# Shaping a nanobody against a Thiorhodovibrio nucleoid-associated protein

A methionine juts from a helix of the nucleoid-associated protein Thi970DRAFT_02322 from Thiorhodovibrio, midway along a largely nonpolar strip. This strip, a second helix and the C-terminal loop form the site for a 117-residue nanobody. All structures and binding effects described here are computed, and none is measured in a laboratory.

Target sequence: MIEDLDKILTIAGRMQTEMPALKEKLAATDFTAEAGGGAVSATVNGKLGIVDLKIAEQIRNDPTTDYDLLETLIKAAISAAQAQAADAAAKAMKELTGGMDIAEG

Starting nanobody: QVQLQESGGGLVQAGGSLRLSCKASGILVRKVMTTWYRQAPGKERELVALITAKGILATVDSVKGRFTISRDNVQNTVYLEMNNLKPEDTAVYYCNAIDMAEMDNYWGQGTQVTVSS

The predicted pose of the binder on its target:
């Protein structure tokens, strides 16, 4: 049973009116992470799309580069950037709902 | 693609009853917050009742005791049971779904409810 129906109705109204703009703002925000001490840098947006991927010049110019390690660092950088984006989205939704968990499925 | 289709509206005498349906496709009603809104001519759209994904129900004071919202997860449909209807309830009724996981907001096209005195 609901203990605070007025609060739920208010939050529903806020979500209906504010959530589209919040989603658009997050989609326009970039998140960058590195792996391997800067060997790889990845940037994703708030929709988890990959926006940029850079390999340090020292790695690109090194004939002894271990490509299996490089592939691992690329995945790590992308995963870290995506975690930052997911965390930002979670924080934004928590502020919008006042910390109330009404979306449990 | 997500679609919400309202049905069950019509013309009814004051004191009568109607049951509105909001059938969803492309989303599961058990995973979204579903809200009924209504809009009378020349007025702003107003919230009437909602059911959260968790199954928590809320209704506004003006329809408390007369309107009941419910959900059928098998038929993927949300209902608004409207009893003791009054001319003031005349409006187009809209179904809205909020998917918090995708941060998406969906609307149906509406169904007309007309209550004659």
């Amino acid at each position: 049973m609901i203990e605070d129906l007025d609060k739920i109705l208010t939050i529903a109204g806020r979500m209906q009116t504010e959530m589209p703009a919040l989603k658009e703002k997050l989609a326009a925000t970039d998140f960058t992470a590195e792996a391997g001490g800067g060997a790889v840098s990845a940037t994703v947006n708030g929709k988890l799309g990959i926006v940029d991927l850079k390999i340090a010049e020292q790695i690109r110019n090194d004939p002894t580069t271990d490509y299996d390690l490089l592939e691992t660092l690329i995945k790590a950088a992308i995963s870290a950037a995506q975690a930052q984006a997911a965390d930002a989205a979670a924080k934004a939704m928590k502020e919008l709902t006042g910390g109330m968990d009404i979306a449990e499925g | 693609q997500v679609q919400l289709q309202e049905s069950g509206g019509g013309l009814v005498q004051a004191g009568g009853s109607l049951r509105l349906s909001c059938k969803a496709s492309g989303i599961l009603v058990r995973k979204v917050m579903t809200t009924w809104y209504r809009q009378a001519p020349g007025k702003e759209r107003e919230l009437v009742a909602l059911i959260t994904a968790k199954g928590i129900l809320a209704t506004v004071d003006s329809v408390k005791g007369r309107f009941t919202i419910s959900r059928d997860n098998v038929q993927n449909t949300v209902y608004l049971e409207m009893n003791n209807l009054k001319p003031e309830d005349t409006a187009v009724y809209y179904c809205n779904a909020i998917d918090m996981a995708e941060m998406d907001n969906y609307w149906g096209q509406g169904t007309q409810v007309t209550v004659s005195s």

Residues are numbered sequentially along each chain, without an antibody numbering scheme. Mutations are always in the nanobody. Each candidate is built from and compared with the reference, the best design so far.

## CDR3 and CDR1 along the target helix

The first candidate combines T52I in CDR2 with I98R in CDR3, and its predicted affinity is far lower than the reference's. Thr52 only grazes the target, whereas Ile98 rests on target Met15, Gln16 and Met19. The variant cannot be placed reliably. A charge between two methionines is a plausible cause, though T52I may share the blame.

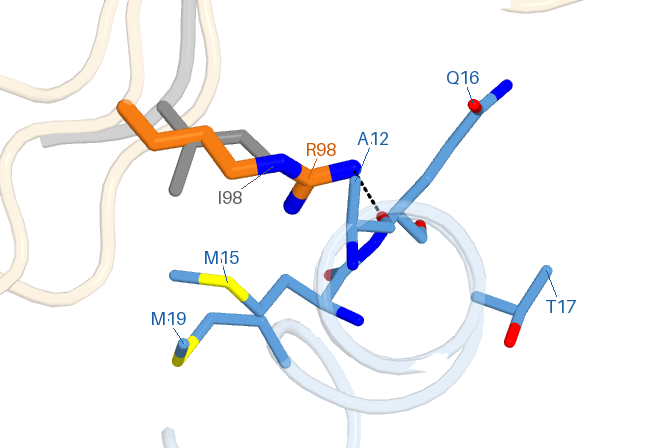
I98R, with the old side chain in gray, the new one in orange and target residues including Met15, Gln16 and Met19 in blue. These views use one predicted model apiece and draw its polar contacts as dashes; a bond that most other predictions lack is treated as absent in the text.

Following M103F in CDR3, computed affinity is roughly maintained. Met103 fills a patch formed by target Met19, Leu22, Lys23, Leu26 and Met93. Phenylalanine keeps these neighbors and reaches Ala89, but nanobody Glu102 loses its backbone hydrogen bond to Lys23. Gain and loss may cancel, and the reference stands.

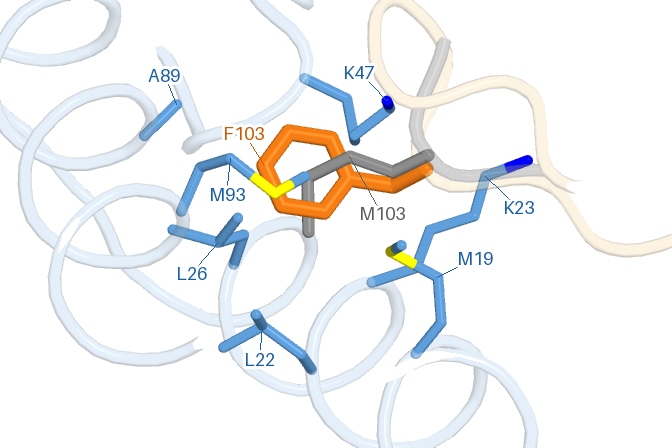
M103F among target Met19, Leu22, Lys23, Leu26, Ala89 and Met93.

For the M33K variant, altered in CDR1, the modelled strength of binding shrinks sharply. Met33 lies against target Ala12 and Met15, and with lysine no dependable binding mode emerges. The two side chains are similar in length, so the likely problem is a charge on a nonpolar surface.

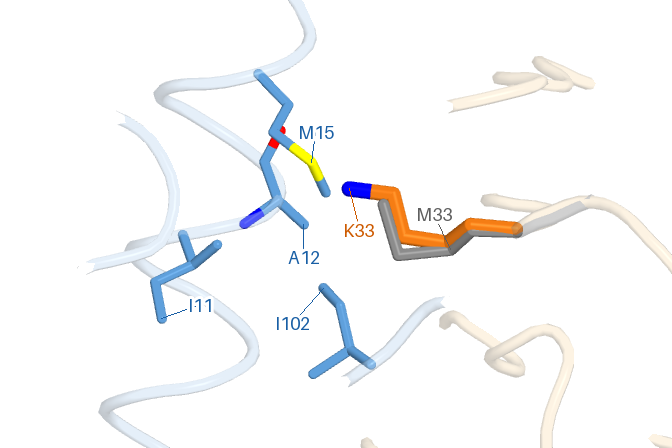
M33K, overlaid on the earlier design's pose, near target Ile11, Ala12, Met15 and Ile102.

With A58L and I98N, predicted affinity probably sinks below the reference. Ala58 in CDR2 sits against target Leu9, where leucine could be too bulky, while asparagine offers Met15 and Met19 less nonpolar surface than Ile98 does. The variant's placement is uncertain, and either mutation could be responsible.

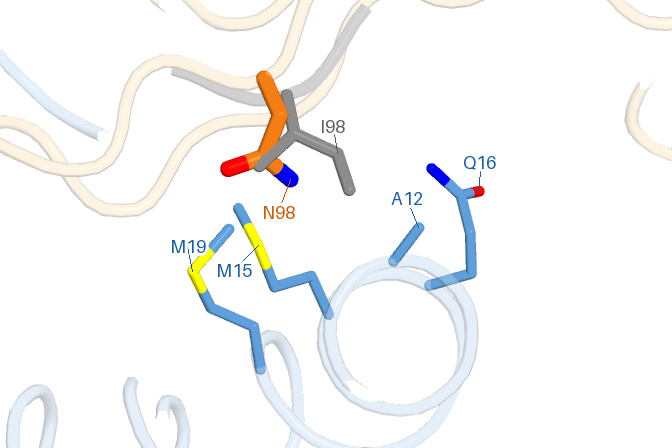
I98N beside target Ala12, Met15, Gln16 and Met19.

## The two ends of the helical strip

The next candidate carries I56V, L57P, D99S and D104Y. Its affinity seems lower in the prediction. In the reference, Ile56 meets target Ile2, Asp104 forms a salt bridge with target Lys23, and Leu57 and Asp99 are peripheral. Tyrosine cannot make that bridge and proline may distort CDR2, but no trustworthy complex is available to test either idea.

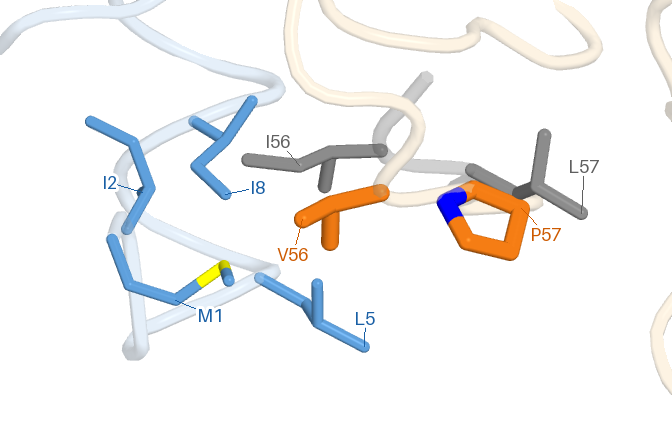
I56V and L57P near target Met1, Ile2, Leu5 and Ile8.

Computed affinity decreases following N96Q and M103L. Asn96 just brushes target Gln16, while Met103 spans the patch from Met19 to Met93. Branched leucine may fit there less well than flexible methionine, although the new contacts are unresolved and N96Q could also contribute.

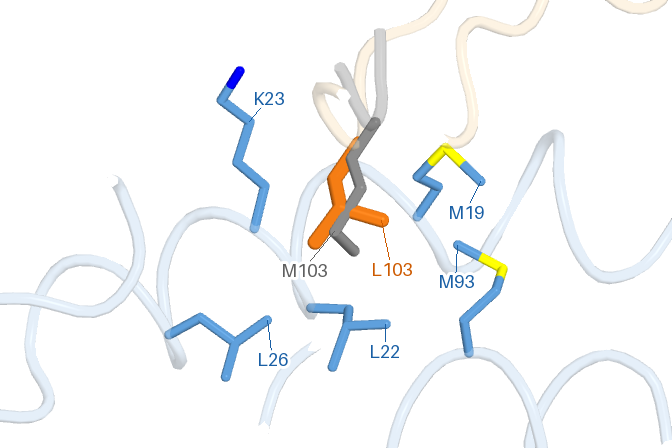
M103L with target Met19, Leu22, Lys23, Leu26 and Met93.

## CDR2 and the target's C-terminal loop

For the K54N variant, the predicted strength of binding grows. Lys54 holds target Glu104 through a salt bridge and a backbone hydrogen bond. Asn54 instead hydrogen-bonds to the backbone of Asp101 and nestles against Ile102 and Ala103. Nanobody Ala53 also gains a backbone-to-backbone hydrogen bond with Ile102, and Ile56 now meets Ile8.

The shorter residue appears to let CDR2 pair more closely with the target loop, which may be worth more than a salt bridge near a chain end. K54N is carried into the new reference.

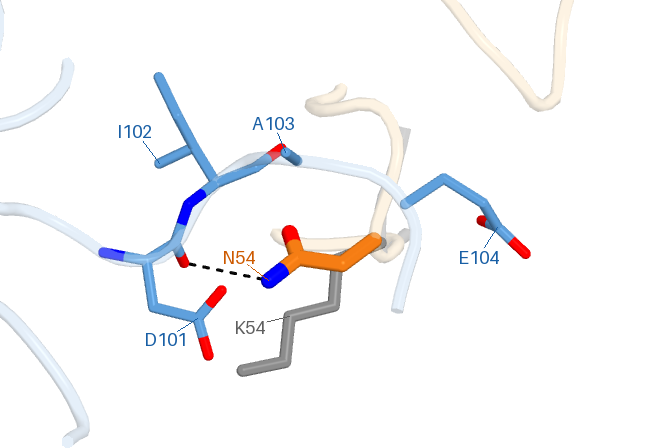
K54N beside target Asp101, Ile102, Ala103 and Glu104.

With L50K, N54R, M100Y and M103Y, expected affinity falls far below the reference. Leu50 covers target Ile8 and Leu9, and Met100 touches Met15, Met93 and Ile102. The candidate thus puts a charge on a nonpolar patch, replaces the loop-binding asparagine and swaps both CDR3 methionines for rigid rings. It finds no convincing fit, and the causes cannot be separated.

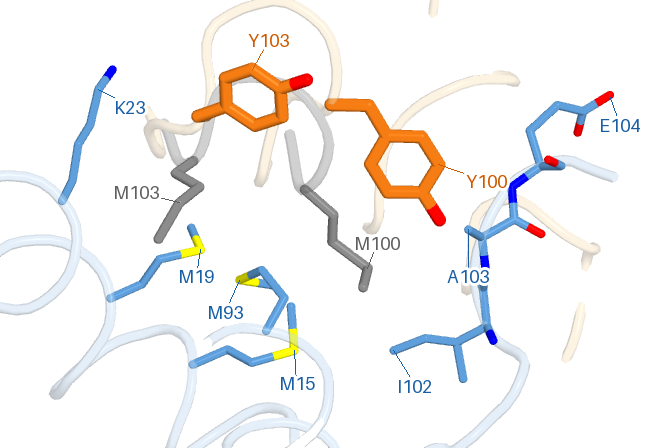
M103Y and M100Y, overlaid on the earlier design's pose, near target Met15, Met19, Lys23, Met93 and Ile102.

The variant with L50W and T52N seemingly has a much lower computed affinity. Leu50 and Thr52 lie against the target's helix and its loop residue Ile102, respectively. Tryptophan may crowd Ile8 and Leu9, and an amide may suit Ile102 poorly, but the variant's position is too uncertain to tell.

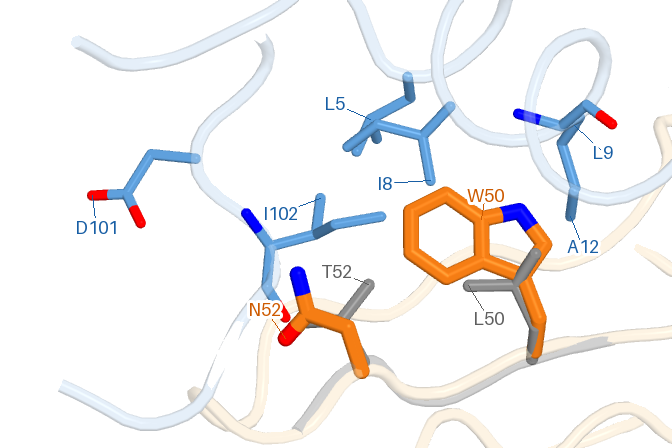
L50W and T52N, overlaid on the earlier design's pose, near target Ile8, Leu9, Ala12 and Ile102.

## The middle of the helix and its flanks

Following I98L, predicted affinity holds about steady. Leucine meets the same target residues as isoleucine, Met15, Gln16 and Met19, although nanobody Met33 loses touch with Met15. Size and nonpolar character seem to matter more here than the position of the branch. The reference keeps Ile98.

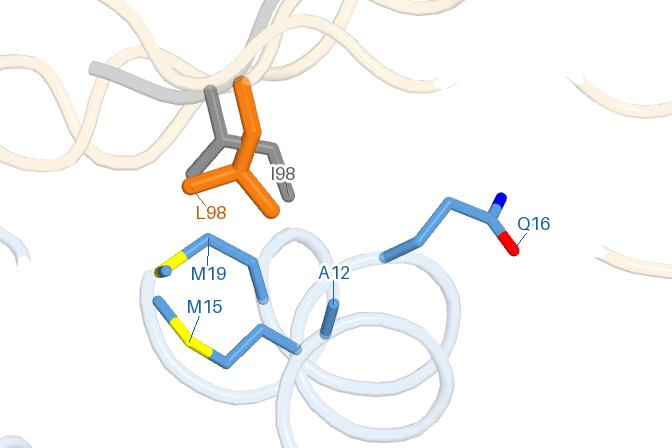
I98L against target Ala12, Met15, Gln16 and Met19.

For the candidate with T52Y, A53I, I98Y and M103I, modelled binding weakens greatly. Thr52 and Ala53 sit close against the target loop, where larger residues could disrupt the backbone pairing with Ile102. Both CDR3 side chains on Met19 change shape too. With no credible arrangement of the complex, crowding remains a guess.

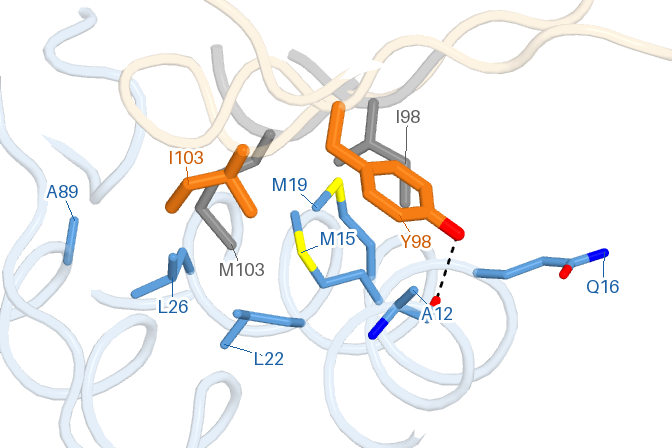
M103I and I98Y near target Met15, Gln16, Met19, Leu22 and Leu26.

With L50P, N54E, I56V and L57M, predicted affinity probably drops well below the reference. Pro50 trades target Ile8 for Ala12, Val56 adds Glu3, and Met57 stays marginal. Glu54 loses the hydrogen bond to Asp101 and only skims Ala103, perhaps repelled by the acidic loop.

Elsewhere, Ala53 loses its hydrogen bond to Ile102, and Ile98 and Asn105 let go of Gln16. New contacts from Leu47 to Ala12 and from Met103 to Lys23 apparently do not compensate.

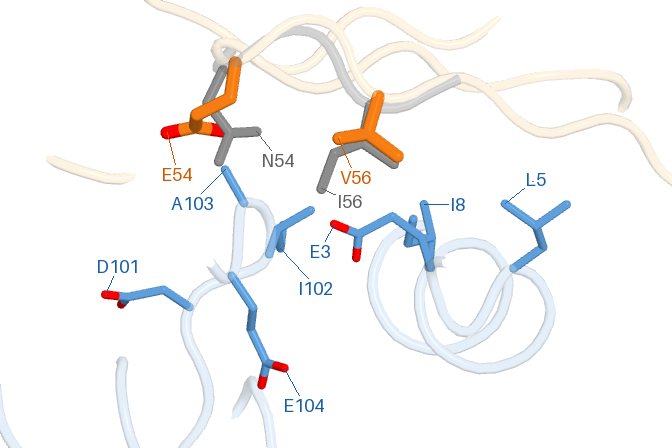
N54E and I56V with target Glu3, Ile8, Asp101, Ala103 and Glu104.

A candidate bearing A58M, T59M, I98M and M103V appears, by computation, to have far lower affinity. Methionine may overfill the space Ala58 occupies beside target Leu9, and valine may be too short to span the Met103 patch. No reliable pose settles the matter, but keeping every replacement nonpolar is evidently not enough.

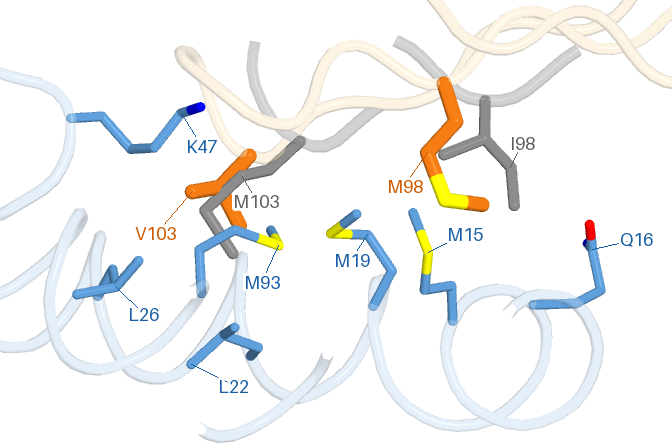
M103V and I98M near target Met15, Met19, Leu22, Leu26 and Met93.

## The edge of CDR2

Following T59L, computed affinity is essentially maintained. Threonine and leucine both make only glancing contact with target Leu9, so the added nonpolar surface has little to rest on.

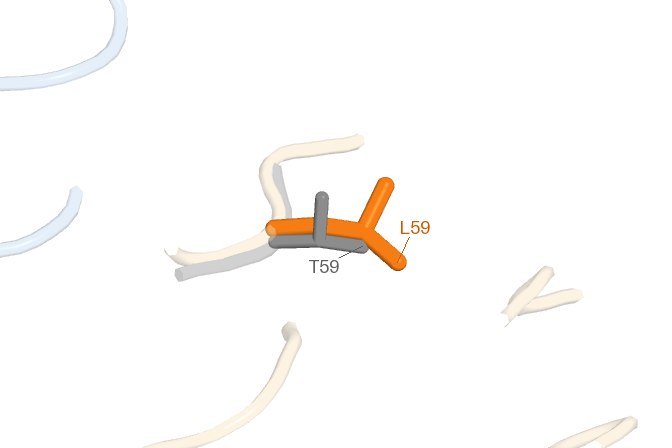
T59L, with no target residue close enough to be drawn.

For the T59S variant, the predicted strength of binding persists at about the same level. Serine also only skirts Leu9, suggesting that this position contributes little. Thr59 stays in the reference.

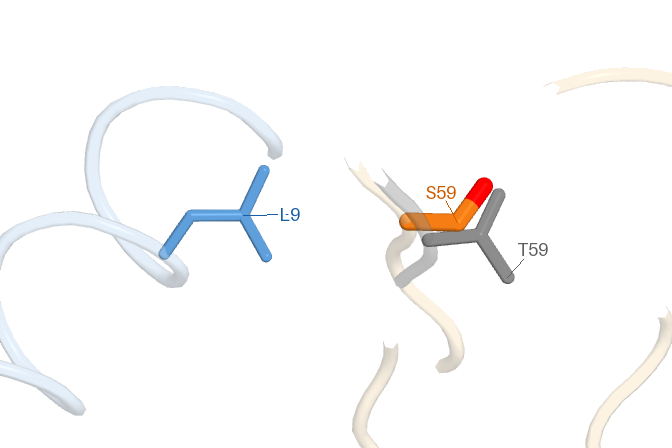
T59S near target Leu9.

## CDR3 across both helices

With M100Q and M103F, modelled affinity probably rises above the reference. Gln100 keeps target Met15 and Met93 but gives up Ile102. Phe103 again adds Ala89, and again the hydrogen bond from Glu102 to Lys23 disappears.

The contacts do not readily explain the gain. M103F alone was neutral before K54N, which hints at a role for glutamine or for the combination, but M100Q is never tested alone. Both mutations join the reference.

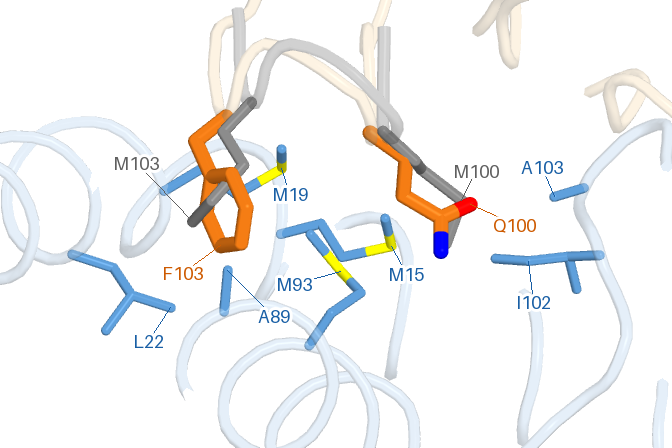
M103F and M100Q among target Met15, Met19, Leu22, Ala89 and Met93.

The variant with I98K, E102W, F103Y and D104G seemingly has far lower predicted affinity. Glu102 is marginal in the reference, but the other mutations put a charge by target Met15, add a hydroxyl to the ring on the Leu22 patch, and remove the salt bridge to Lys23. Any of these might explain why no well-defined complex results.

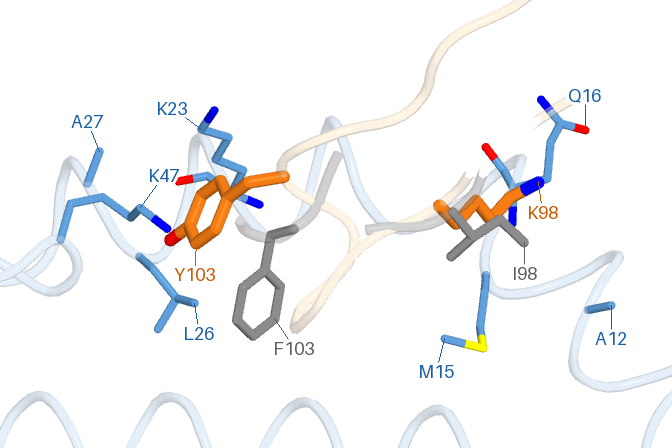
F103Y and I98K, overlaid on the earlier design's pose, near target Met15, Gln16, Lys23 and Leu26.

Following T52S, L57V, I98L and N105V, computed affinity increases. Ser52 still touches target Ile102, Val57 remains peripheral, and Leu98 retains isoleucine's contacts. Val105 gives up asparagine's hydrogen bond to the Gln16 backbone but lies against Gln16, Met19 and Pro20. Nanobody Met33 also gains Ile8, and framework Leu47 gains Leu9.

Broader nonpolar coverage of the helix is a reasonable explanation, though no mutation can be credited individually. All four are kept.

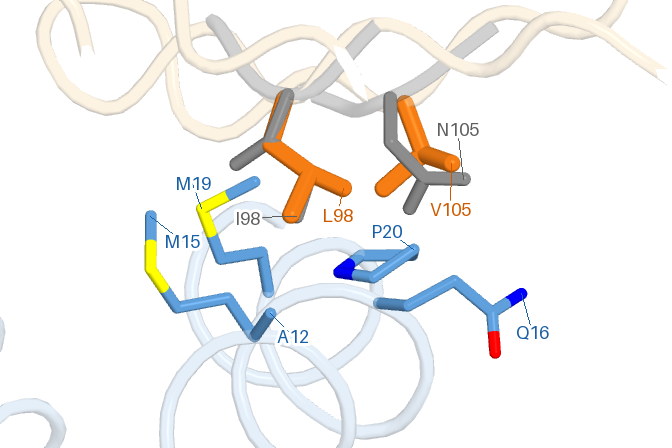
I98L and N105V along target Ala12, Met15, Gln16, Met19 and Pro20.

## What the target wants from a binder

That last candidate is the best overall, carrying T52S, K54N, L57V, I98L, M100Q, M103F and N105V. Its predicted binding is far stronger than the starting design's, with moderate confidence in the modelled interface.

Final nanobody: QVQLQESGGGLVQAGGSLRLSCKASGILVRKVMTTWYRQAPGKERELVALISANGIVATVDSVKGRFTISRDNVQNTVYLEMNNLKPEDTAVYYCNALDQAEFDVYWGQGTQVTVSS

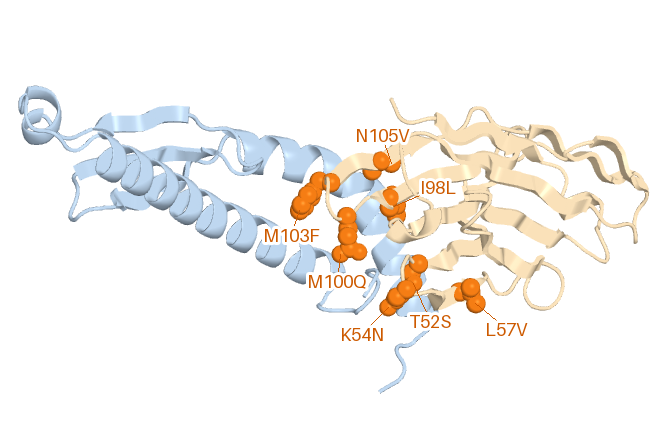
The final complex, with the target in pale blue, the nanobody in pale orange and side chains that differ from the start as orange spheres.

Along the target helix from Ile8 to Leu26, the predictions favor nonpolar side chains of matching size. These are methionine at nanobody position 33, leucine at 50, alanine at 58, isoleucine or leucine at 98, and methionine or phenylalanine at 103. Gln100 and Val105 are favored as parts of combinations, and Asp104 supplies a charged partner for target Lys23.

At the target's C-terminal loop, the predictions favor compact residues that allow backbone hydrogen bonds: serine or threonine at 52, alanine at 53 and, most clearly, asparagine at 54. Position 59 accepts leucine or serine with little effect.

The clearest thing to avoid is lysine at 33. Charges at 50, 54 or 98, bulk at 52, 53 or 58, aliphatic branched residues or tyrosine at 103, and loss of Asp104 also accompany weaker predicted binding, although each is seen only alongside other mutations.